The target is a TlpA family protein disulfide reductase from an unclassified Candidatus Eisenbacteria bacterium, and the binder is a nanobody; each chain is numbered sequentially as shown.

Target: MSSGSLPRWIAFTTTALMLGAAVATAEAGDMMAPAFAVKTVDGKTLKLADLRNKPVILDFWATWCGPCRASMPDLNDMQARYGTKGLTVIGMSVDETGPAPVKRFAGQLGVKFTIAMANDEVLDAYGPIRSIPTTFFINRKGEIVRRVIGRIDTETMNAYVQEILE

Starting nanobody: QVQLVESGGGLVQPGGSLRLSCAASRSLGIGYRSGWYRQAPGKERESVASHRTGQPPEYADSVKGRFTISRDNAKNTVYLQMNSLKPEDTAVYYCTTTRTRSGEESWGQGTQVTVSS

Predicted complex (target, then binder):
Amino acid sequence: MSSGSLPRWIAFTTTALMLGAAVATAEAGDMMAPAFAVKTVDGKTLKLADLRNKPVILDFWATWCGPCRASMPDLNDMQARYGTKGLTVIGMSVDETGPAPVKRFAGQLGVKFTIAMANDEVLDAYGPIRSIPTTFFINRKGEIVRRVIGRIDTETMNAYVQEILE
Amino acid sequence: QVQLVESGGGLVQPGGSLRLSCAASRSLGIGYRSGWYRQAPGKERESVASHRTGQPPEYADSVKGRFTISRDNAKNTVYLQMNSLKPEDTAVYYCTTTRTRSGEESWGQGTQVTVSS
């Protein structure tokens, strides 16, 4: 009943499983948020570098996106509650209509956080953005802690904000 | 620059179907328009179908109701389903992508579709 009765090809199977587990150790929280420079709907230049040491919520959205619009009240609330702790919420619009219609639409929704217009560079750097909303939670070190595809419920939004406030 | 490789062309009888595939060298998302063009012998290249996220697909009048453009994001592949094929559909079919903001285009090498008895 010695261990020498085991077939040698069983050992190859065990080794393959260990290698597979090692490949799975990479996590999104180890990634630095890519730099960007975009224009706000008011024409100001917004650079990620200007938000150094601040927690950031970066939300990719469009005026034609119903679920994106449904998320706006929670994003307003996060900006209001945590702005004094340095939180900056950015609505990165993927609309191609130019800034003026986007600004009017955001105003009609009562948006209180920064709205900026995406360019090809930010879409490539954070991409591919295959659907919206897509939301990045960026800590004070500039690391992406969370990337969420689709609408985020209020409880999850609060939890993820807490992770980047530290 | 996105590289595109078409496949699925061939010889088919009138009334038949083919599905063209276009494998892209990178993932495509918001900011890209994908499309199909065709060129018959002695004719100018013409748009057949195009699509981008958030907009309905667009089709040439000659193919509406018979052709369908679609995408499989997991495979980075754009498809053209061609039904009820006619001899007039005989052409080289090209896959294209365009960056919607910059206008940068990428084209495949083309795949031959022949509709004949």

The structures and the verdicts on binding below all come from computer prediction; nothing here was measured in a lab.

## Step 1: S27A

The first edit was S27A, in the binder's CDR1. Ser27 rested against the target's Pro128 and hydrogen-bonded to its Arg130.

The edit was predicted to be beneficial, and it was carried forward. Ala27 kept the contact with Pro128 but gave up the hydrogen bond to Arg130. A likely reason is that a small nonpolar side chain suits proline, while Arg130 still had polar partners in the binder's framework.

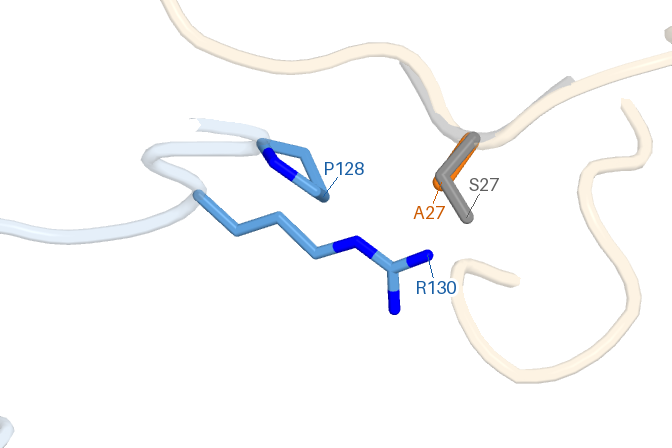
S27A in close-up, with the old side chain in gray, the new one in orange, and the target's Pro128 and Arg130 in blue. Here and below, any dashes link polar atoms that lie close in one sampled model; a bond that most other predictions lack is treated as absent in the text.

## Step 2: T53Y and R101F

Two edits came together: T53Y in CDR2 and R101F in CDR3. Thr53 made only slight contact with the target's Arg130. Arg101 reached further: its side chain hydrogen-bonded to the backbone of Val94 and Ala118, formed a salt bridge with Glu96, and touched Asn119 and Asp120.

The pair was predicted to be beneficial and joined the working design. Phe101 now lay against Val94, Ala118, Asn119, Asp120 and Leu123, with its backbone hydrogen-bonded to Asp120, while Tyr53 rested on Arg130. Glu96 did not lose its charge partner, because the binder's Arg33 formed a salt bridge with it. Phe101 probably suits the nonpolar Val94 and Leu123 better than a charged side chain did, but this step cannot divide the credit.

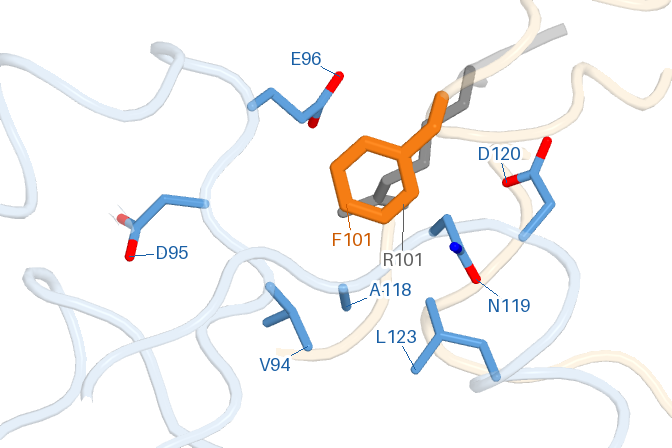
R101F in close-up, with the target's Val94, Asp95, Glu96, Ala118, Asn119, Asp120 and Leu123.

## Step 3: I30V and S102M

The edits were I30V in CDR1 and S102M in CDR3. Ile30 touched the target's Trp64, Val94, Leu123, Ile129 and Ile132, and it shared a backbone-to-backbone hydrogen bond with Ile129. Ser102 hydrogen-bonded to Asp120 through both its backbone and its side chain.

Together they were predicted to be strongly deleterious, and the working design stayed as it was. Val30 kept the backbone bond but touched only Leu123 and Ile129. Met102 kept its backbone bond to Asp120 and lost the side-chain one. The smaller valine probably filled the nonpolar pocket less well, though the loss at Ser102 may matter as much.

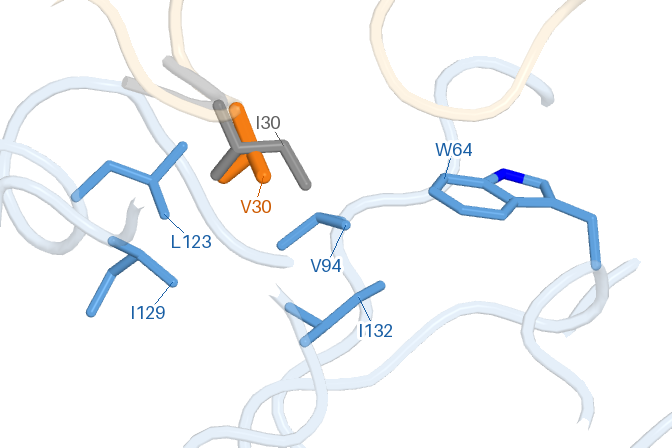
I30V in close-up, with the target's Trp64, Val94, Leu123, Ile129 and Ile132.

## Step 4: G31I and S102R

Here G31I in CDR1 was paired with S102R in CDR3. Gly31 made slight contact with the target's Asp120 and Leu123, and Ser102 held its two kinds of hydrogen bond to Asp120.

The prediction was strongly deleterious, so neither edit was kept. The model could not place this variant reliably, which leaves no new contacts to read. An arginine near Asp120 looks sensible on charge alone, so charge does not explain the result.

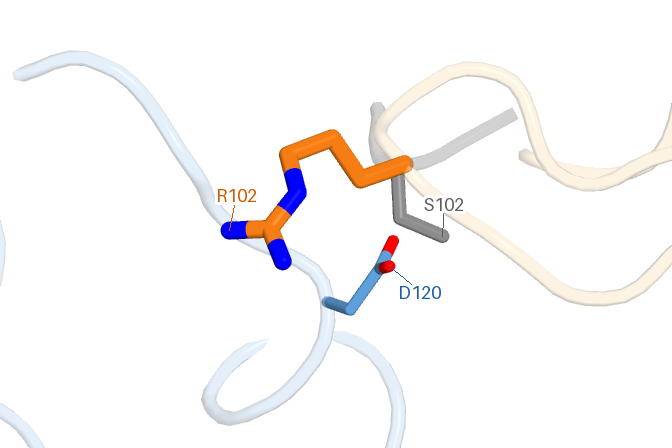
S102R in close-up, with the target's Asp120.

## Step 5: Y53T

This single edit, Y53T, put the original CDR2 threonine back into the working design. Tyr53 rested against the target's Arg130.

It was predicted to be neutral, and the working design kept Tyr53. Thr53 made only slight contact with Trp64 and Arg130. The backbone bond from Leu28 to Arg130 also disappeared, as did the bond from Arg99's side chain to the backbone of Asp120. Tyr53 therefore seems to have added little at this stage, which suggests that most of the gain in step 2 came from Phe101.

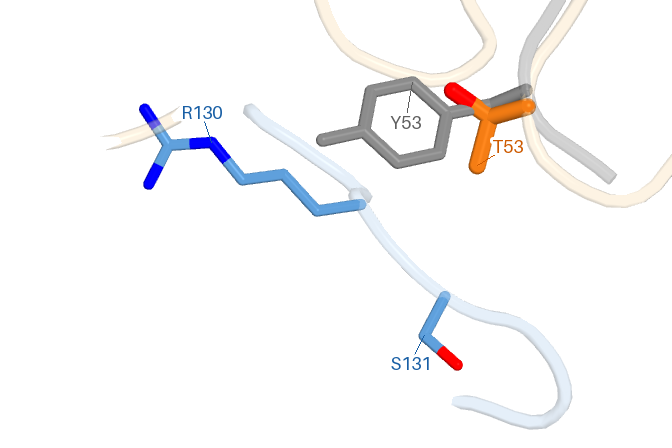
Y53T in close-up, with the target's Arg130 and Ser131.

## Step 6: T100D and F101W

Both edits fell in CDR3: T100D and F101W. Thr100 touched the target's Glu96. Phe101 lay against Val94, Ala118, Asn119, Asp120 and Leu123, with a backbone hydrogen bond to Asp120.

This pair was predicted to be strongly deleterious and was dropped. No trustworthy placement emerged, so its contacts are unknown. One plausible cause is repulsion between a new aspartate and the like-charged Glu96, but the larger tryptophan may share the blame.

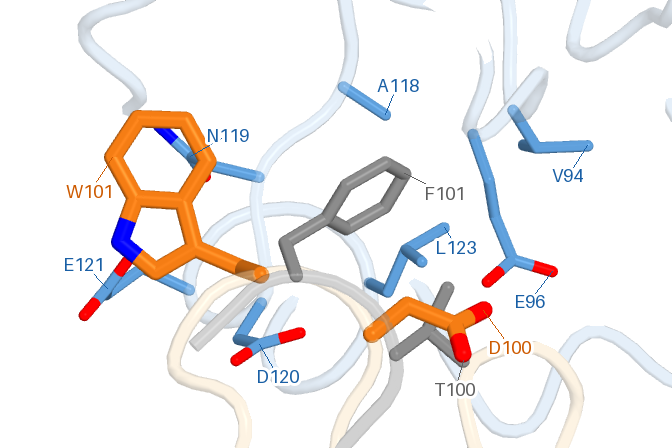
T100D and F101W laid onto the earlier design's pose, with the target's Val94, Glu96, Ala118, Asn119, Asp120, Glu121 and Leu123.

## Step 7: G29F and G54Y

Two glycines were replaced, by G29F in CDR1 and G54Y in CDR2. Gly29 lightly touched the target's Pro128, Ile129 and Arg130, and Gly54 did the same with Trp64.

The model called the combination strongly deleterious, and the working design did not change. Phe29 sat on Pro128 and Arg130, and Tyr54 on Trp64. Yet Ile30 lost both its backbone bond and its side-chain contact with Ile129, and Leu28 lost its backbone bond to Arg130. Bulk at position 29 may have pushed CDR1 out of place, although the step does not isolate it.

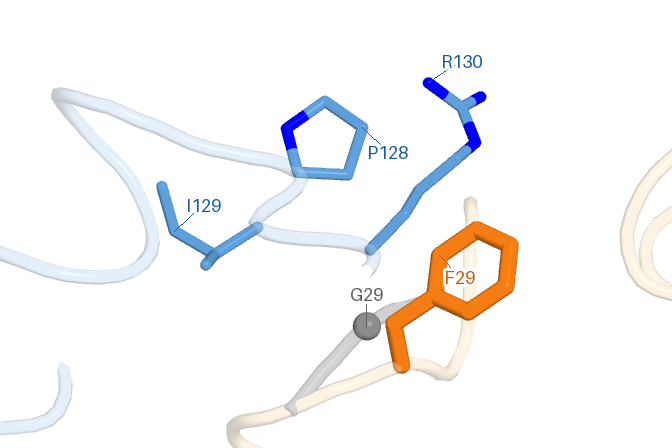
G29F in close-up, with the target's Pro128, Ile129 and Arg130.

## Step 8: L28E and S102N

The edits were L28E in CDR1 and S102N in CDR3. Leu28 hydrogen-bonded through its backbone to the target's Arg130, and Ser102 bonded to Asp120 through backbone and side chain.

They were predicted to be strongly deleterious together, and neither was adopted. The variant had no dependable pose. Glu28 adds negative charge to a loop that works close to the acidic Asp124, which may be part of the trouble; asparagine's share cannot be separated.

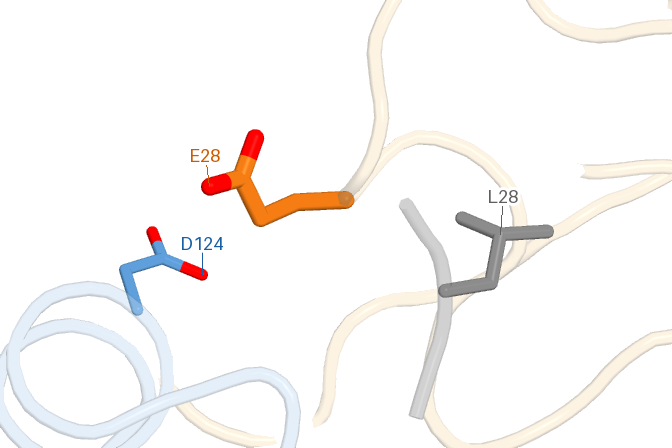
L28E laid onto the earlier design's pose, with the target's Asp124.

## Step 9: G29W and R99Y

G29W in CDR1 came with R99Y in CDR3. Gly29 had its light contacts with the target's Pro128, Ile129 and Arg130. Arg99 did much more, with salt bridges to Asp120 and Asp124 and a side-chain hydrogen bond to the backbone of Asp120.

The outcome was predicted to be strongly deleterious, and the working design stood. Again the model settled on no reliable placement. Tyrosine has no positive charge to offer the two aspartates, a likely cost, but the bulky Trp29 is an equally open suspect.

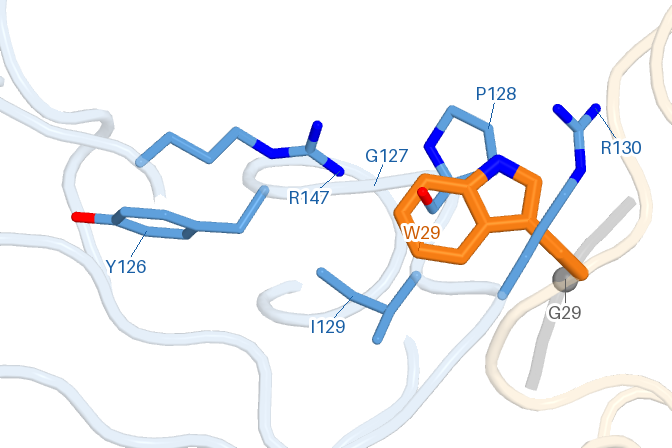
G29W laid onto the earlier design's pose, with the target's Tyr126, Gly127, Pro128, Ile129, Arg130 and Arg147.

## Step 10: R52Y and Y53W

Two neighbors in CDR2 changed: R52Y and Y53W. Arg52 formed a salt bridge with the target's Glu96 and hydrogen-bonded through its side chain to the backbone of Val94. Tyr53 rested on Arg130.

The pair was predicted to be deleterious, and it was not kept. Trp53 still covered Arg130, but Tyr52 had only slight contact with Val94 and Glu96. The binder also shifted, and Ile30 lost touch with Leu123 and Ile132. The missing positive charge opposite Glu96 is the likeliest cause.

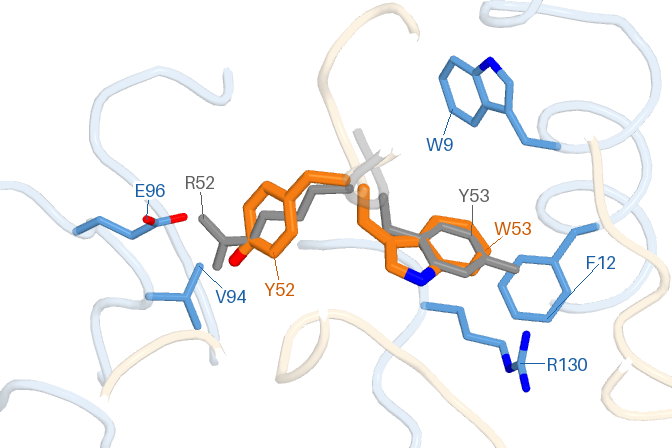
R52Y and Y53W in close-up, with the old binder laid onto the new pose and the target's Trp9, Phe12, Val94, Glu96 and Arg130.

## Step 11: Q55S and F101R

Q55S in CDR2 was joined by F101R, which restored the original CDR3 arginine. Gln55 touched the target's Trp64, and Phe101 covered Val94, Ala118, Asn119, Asp120 and Leu123.

This was predicted to be deleterious, leaving the working design in place. Ser55 had no lasting contact. Arg101 regained its salt bridge with Glu96, but Arg33 lost its own, and the contacts with Ala118 and Leu123 went too. Trading nonpolar contact for a charge that Glu96 already had nearby probably brought little, in keeping with step 2.

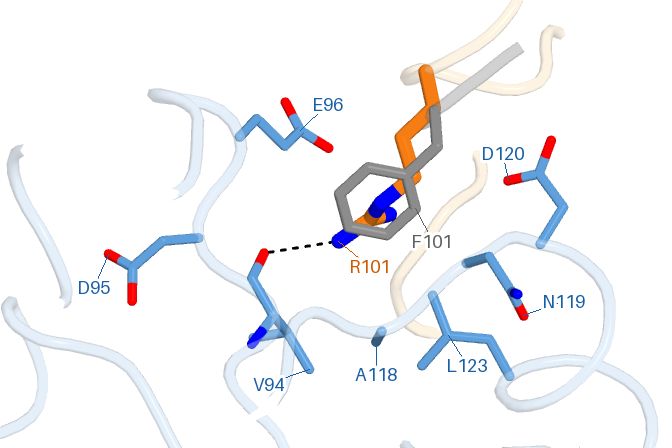
F101R in close-up, with the target's Val94, Asp95, Glu96, Ala118, Asn119, Asp120 and Leu123.

## Step 12: G29S and Y32I

Both edits were in CDR1: G29S and Y32I. Gly29 lightly touched the target's Pro128, Ile129 and Arg130, and Tyr32 had slight contact with Asp124.

The two were predicted to be strongly deleterious and went no further. Ser29 touched Pro128, while Ile32 had no stable contact. The backbone bond from Leu28 to Arg130 was lost, along with Arg52's bond to the backbone of Val94. Isoleucine has no polar group for Asp124, but the contacts do not fully explain so large a drop.

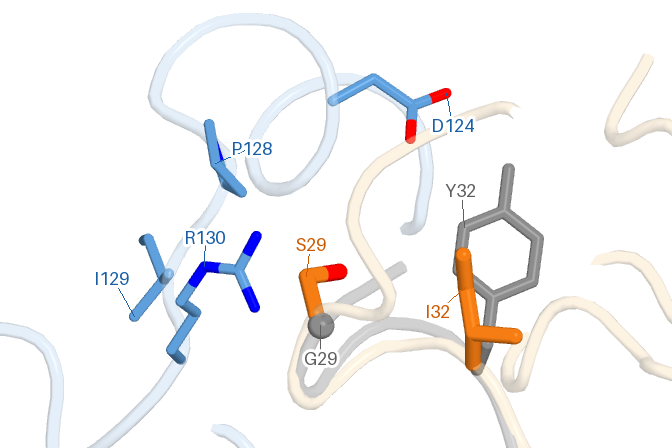
G29S and Y32I in close-up, with the target's Asp124, Pro128, Ile129 and Arg130.

## Step 13: L28D

L28D was tried alone in CDR1. Leu28's recorded contact was its backbone hydrogen bond to the target's Arg130.

The edit was predicted to be strongly deleterious, and Leu28 stayed. No dependable pose came out, so the lost contacts cannot be listed. With no partner edit, the drop belongs to the aspartate. Negative charge close to an acidic stretch of the target is a reasonable explanation, and it fits step 8.

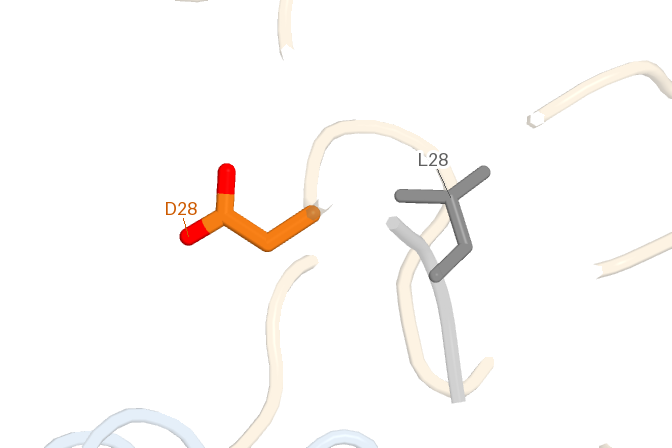
L28D laid onto the earlier design's pose, where no target residue is close enough to be drawn.

## Step 14: G31N and G54Y

G31N in CDR1 was combined with G54Y in CDR2. Gly31 had slight contact with the target's Asp120 and Leu123, and Gly54 with Trp64.

The pair was predicted to be beneficial, and both edits entered the working design. Asn31 hydrogen-bonded to Asp120 and Asp124 and touched Leu123. Tyr54 lay against Trp64, Ser131 and Ile132, with hydrogen bonds to Ser131 and the backbone of Ile132. Tyr32 also gained a hydrogen bond to Asp124, which outweighed, it seems, the loss of Arg33's salt bridge with Glu96. A polar, uncharged side chain near the aspartates and an aromatic one near Trp64 both make chemical sense, but the credit is shared.

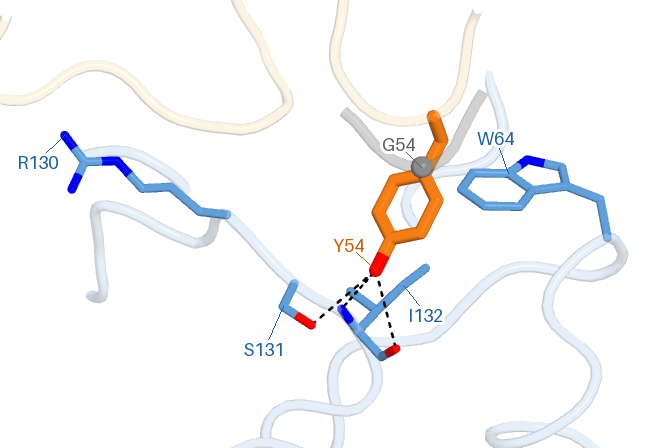
G54Y in close-up, with the target's Trp64, Arg130, Ser131 and Ile132.

## Step 15: L28E and G29Q

L28E and G29Q changed adjacent CDR1 residues. Leu28 kept its backbone bond to the target's Arg130, and Gly29 its light contacts with Pro128, Ile129 and Arg130.

Together they were predicted to be strongly deleterious, and the working design held. Glu28 preserved the backbone bond. Gln29 even gained hydrogen bonds, to Asp124 and to the backbone of Leu123 and Ile129. But Asn31 and Tyr32 both lost their bonds to Asp124, so the new glutamine may have displaced better partners.

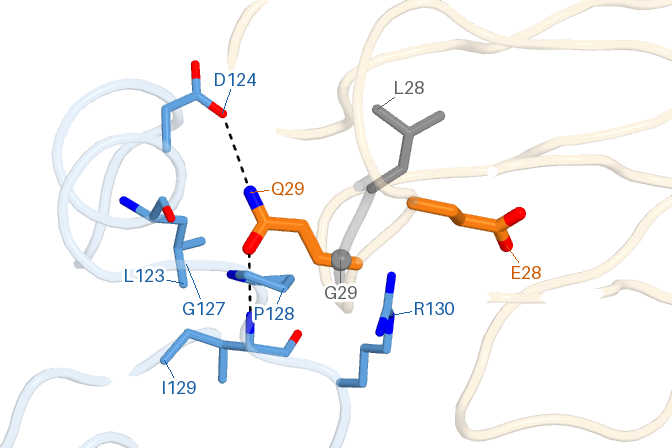
L28E and G29Q in close-up, with the target's Leu123, Asp124, Gly127, Pro128, Ile129 and Arg130.

## Step 16: R99K

R99K swapped one positive CDR3 side chain for another. Arg99 touched the target's Asp120 and formed a salt bridge with Asp124.

The change was predicted to be neutral, and the working design kept its arginine. Lys99 made the same two contacts. The positive charge is probably what counts here.

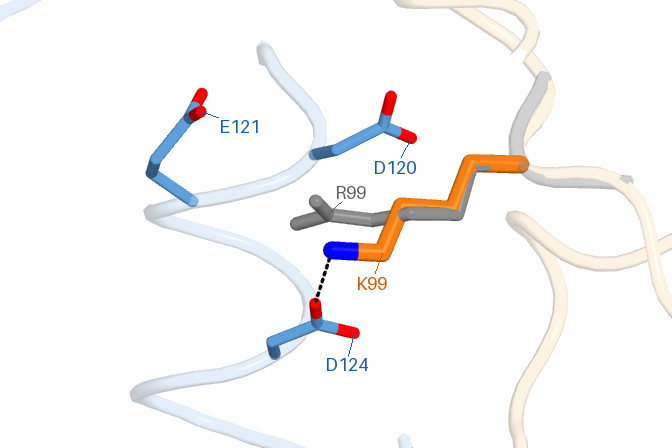
R99K in close-up, with the target's Asp120, Glu121 and Asp124.

## Step 17: G29S and I30F

G29S and I30F were tried side by side in CDR1. Gly29 had only light contacts, while Ile30 touched the target's Ile129 and shared the backbone-to-backbone bond with it.

The model judged them strongly deleterious, and both were left out. Phe30 kept the backbone bond and reached Val94, Ile129, Arg130 and Ile132, and Ser29 hydrogen-bonded to the backbone of Leu123 and Ile129. Even so, the binder shifted and Asn31 lost its bond to Asp124. The larger ring may not fit without disturbing its neighbors.

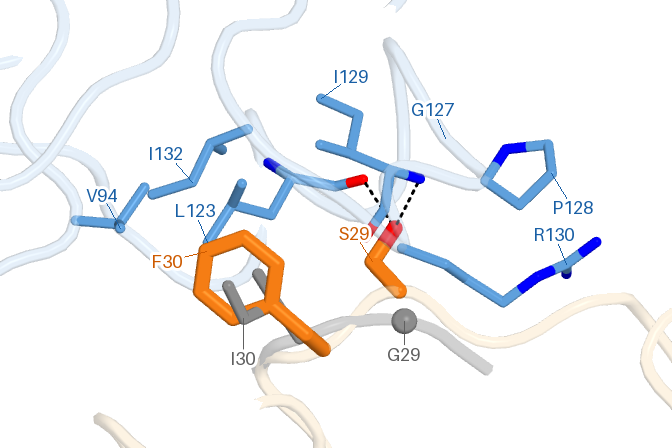
G29S and I30F in close-up, with the target's Val94, Leu123, Gly127, Pro128, Ile129, Arg130 and Ile132.

## Step 18: Y53T and Y54G

Y53T and Y54G returned both CDR2 positions to their original residues. Tyr53 touched and hydrogen-bonded to the target's Arg130. Tyr54 covered Trp64, Ser131 and Ile132, with hydrogen bonds to Ser131 and the backbone of Ile132.

The double edit was predicted to be strongly deleterious, so both tyrosines remained. Thr53 and Gly54 had only slight contacts, and Tyr32 lost its hold on Asp124. Because Y53T alone was neutral in step 5, Tyr54 is the likelier loss, though that test was made in an earlier design.

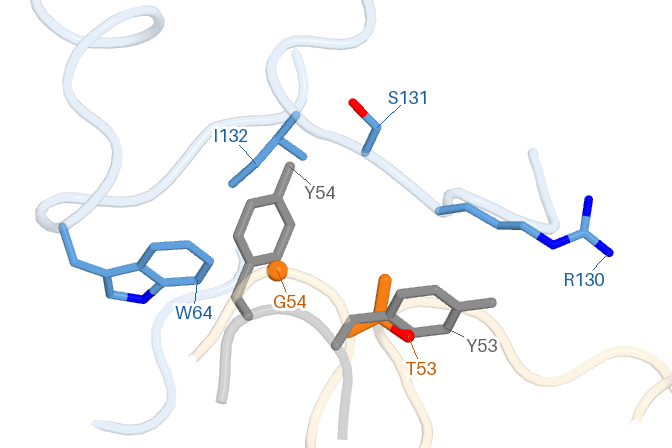
Y53T and Y54G in close-up, with the target's Trp64, Arg130, Ser131 and Ile132.

## The final design

The best design was the one reached at step 14. It carries S27A, G31N, T53Y, G54Y and R101F, and was predicted to be a large improvement on the start.

Final nanobody: QVQLVESGGGLVQPGGSLRLSCAASRALGINYRSGWYRQAPGKERESVASHRYYQPPEYADSVKGRFTISRDNAKNTVYLQMNSLKPEDTAVYYCTTTRTFSGEESWGQGTQVTVSS

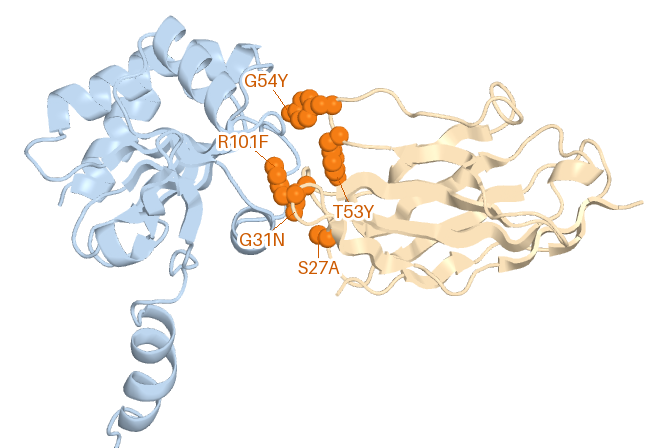
The whole final complex, with the target in pale blue, the binder in pale orange, and the side chains that differ from the start as orange spheres.

## What this target wants from a binder

The predictions favor a binder that matches a mixed surface: acidic at Glu96, Asp120 and Asp124, nonpolar around Val94, Leu123 and Ile129, with Trp64 and Arg130 alongside.

In CDR3, they favor a positive charge at position 99, where lysine did as well as arginine, and phenylalanine at 101. Ser102 is best left alone: methionine, arginine and asparagine all coincided with large losses, though never without a second edit.

In CDR2, Tyr54 looks valuable against Trp64, Ser131 and Ile132, and Arg52 is worth keeping opposite Glu96. Tyr53 seems optional, at least before Tyr54 is present.

In CDR1, alanine is favored at 27 and asparagine looks good at 31, where it meets the aspartates. Ile30 should stay, since both a smaller and a larger replacement appeared in failing pairs. Acidic residues at 28 are the clearest thing to avoid, because aspartate failed there on its own. Gly29 should also be left as it is: phenylalanine, tryptophan, serine and glutamine all came with large predicted losses, even when they added contacts, although each had a partner edit.

The broader lesson is that extra contacts did not guarantee a better prediction. The favored edits added to the interface while leaving the backbone bond between Ile30 and Ile129 and the positive charge at 99 in place.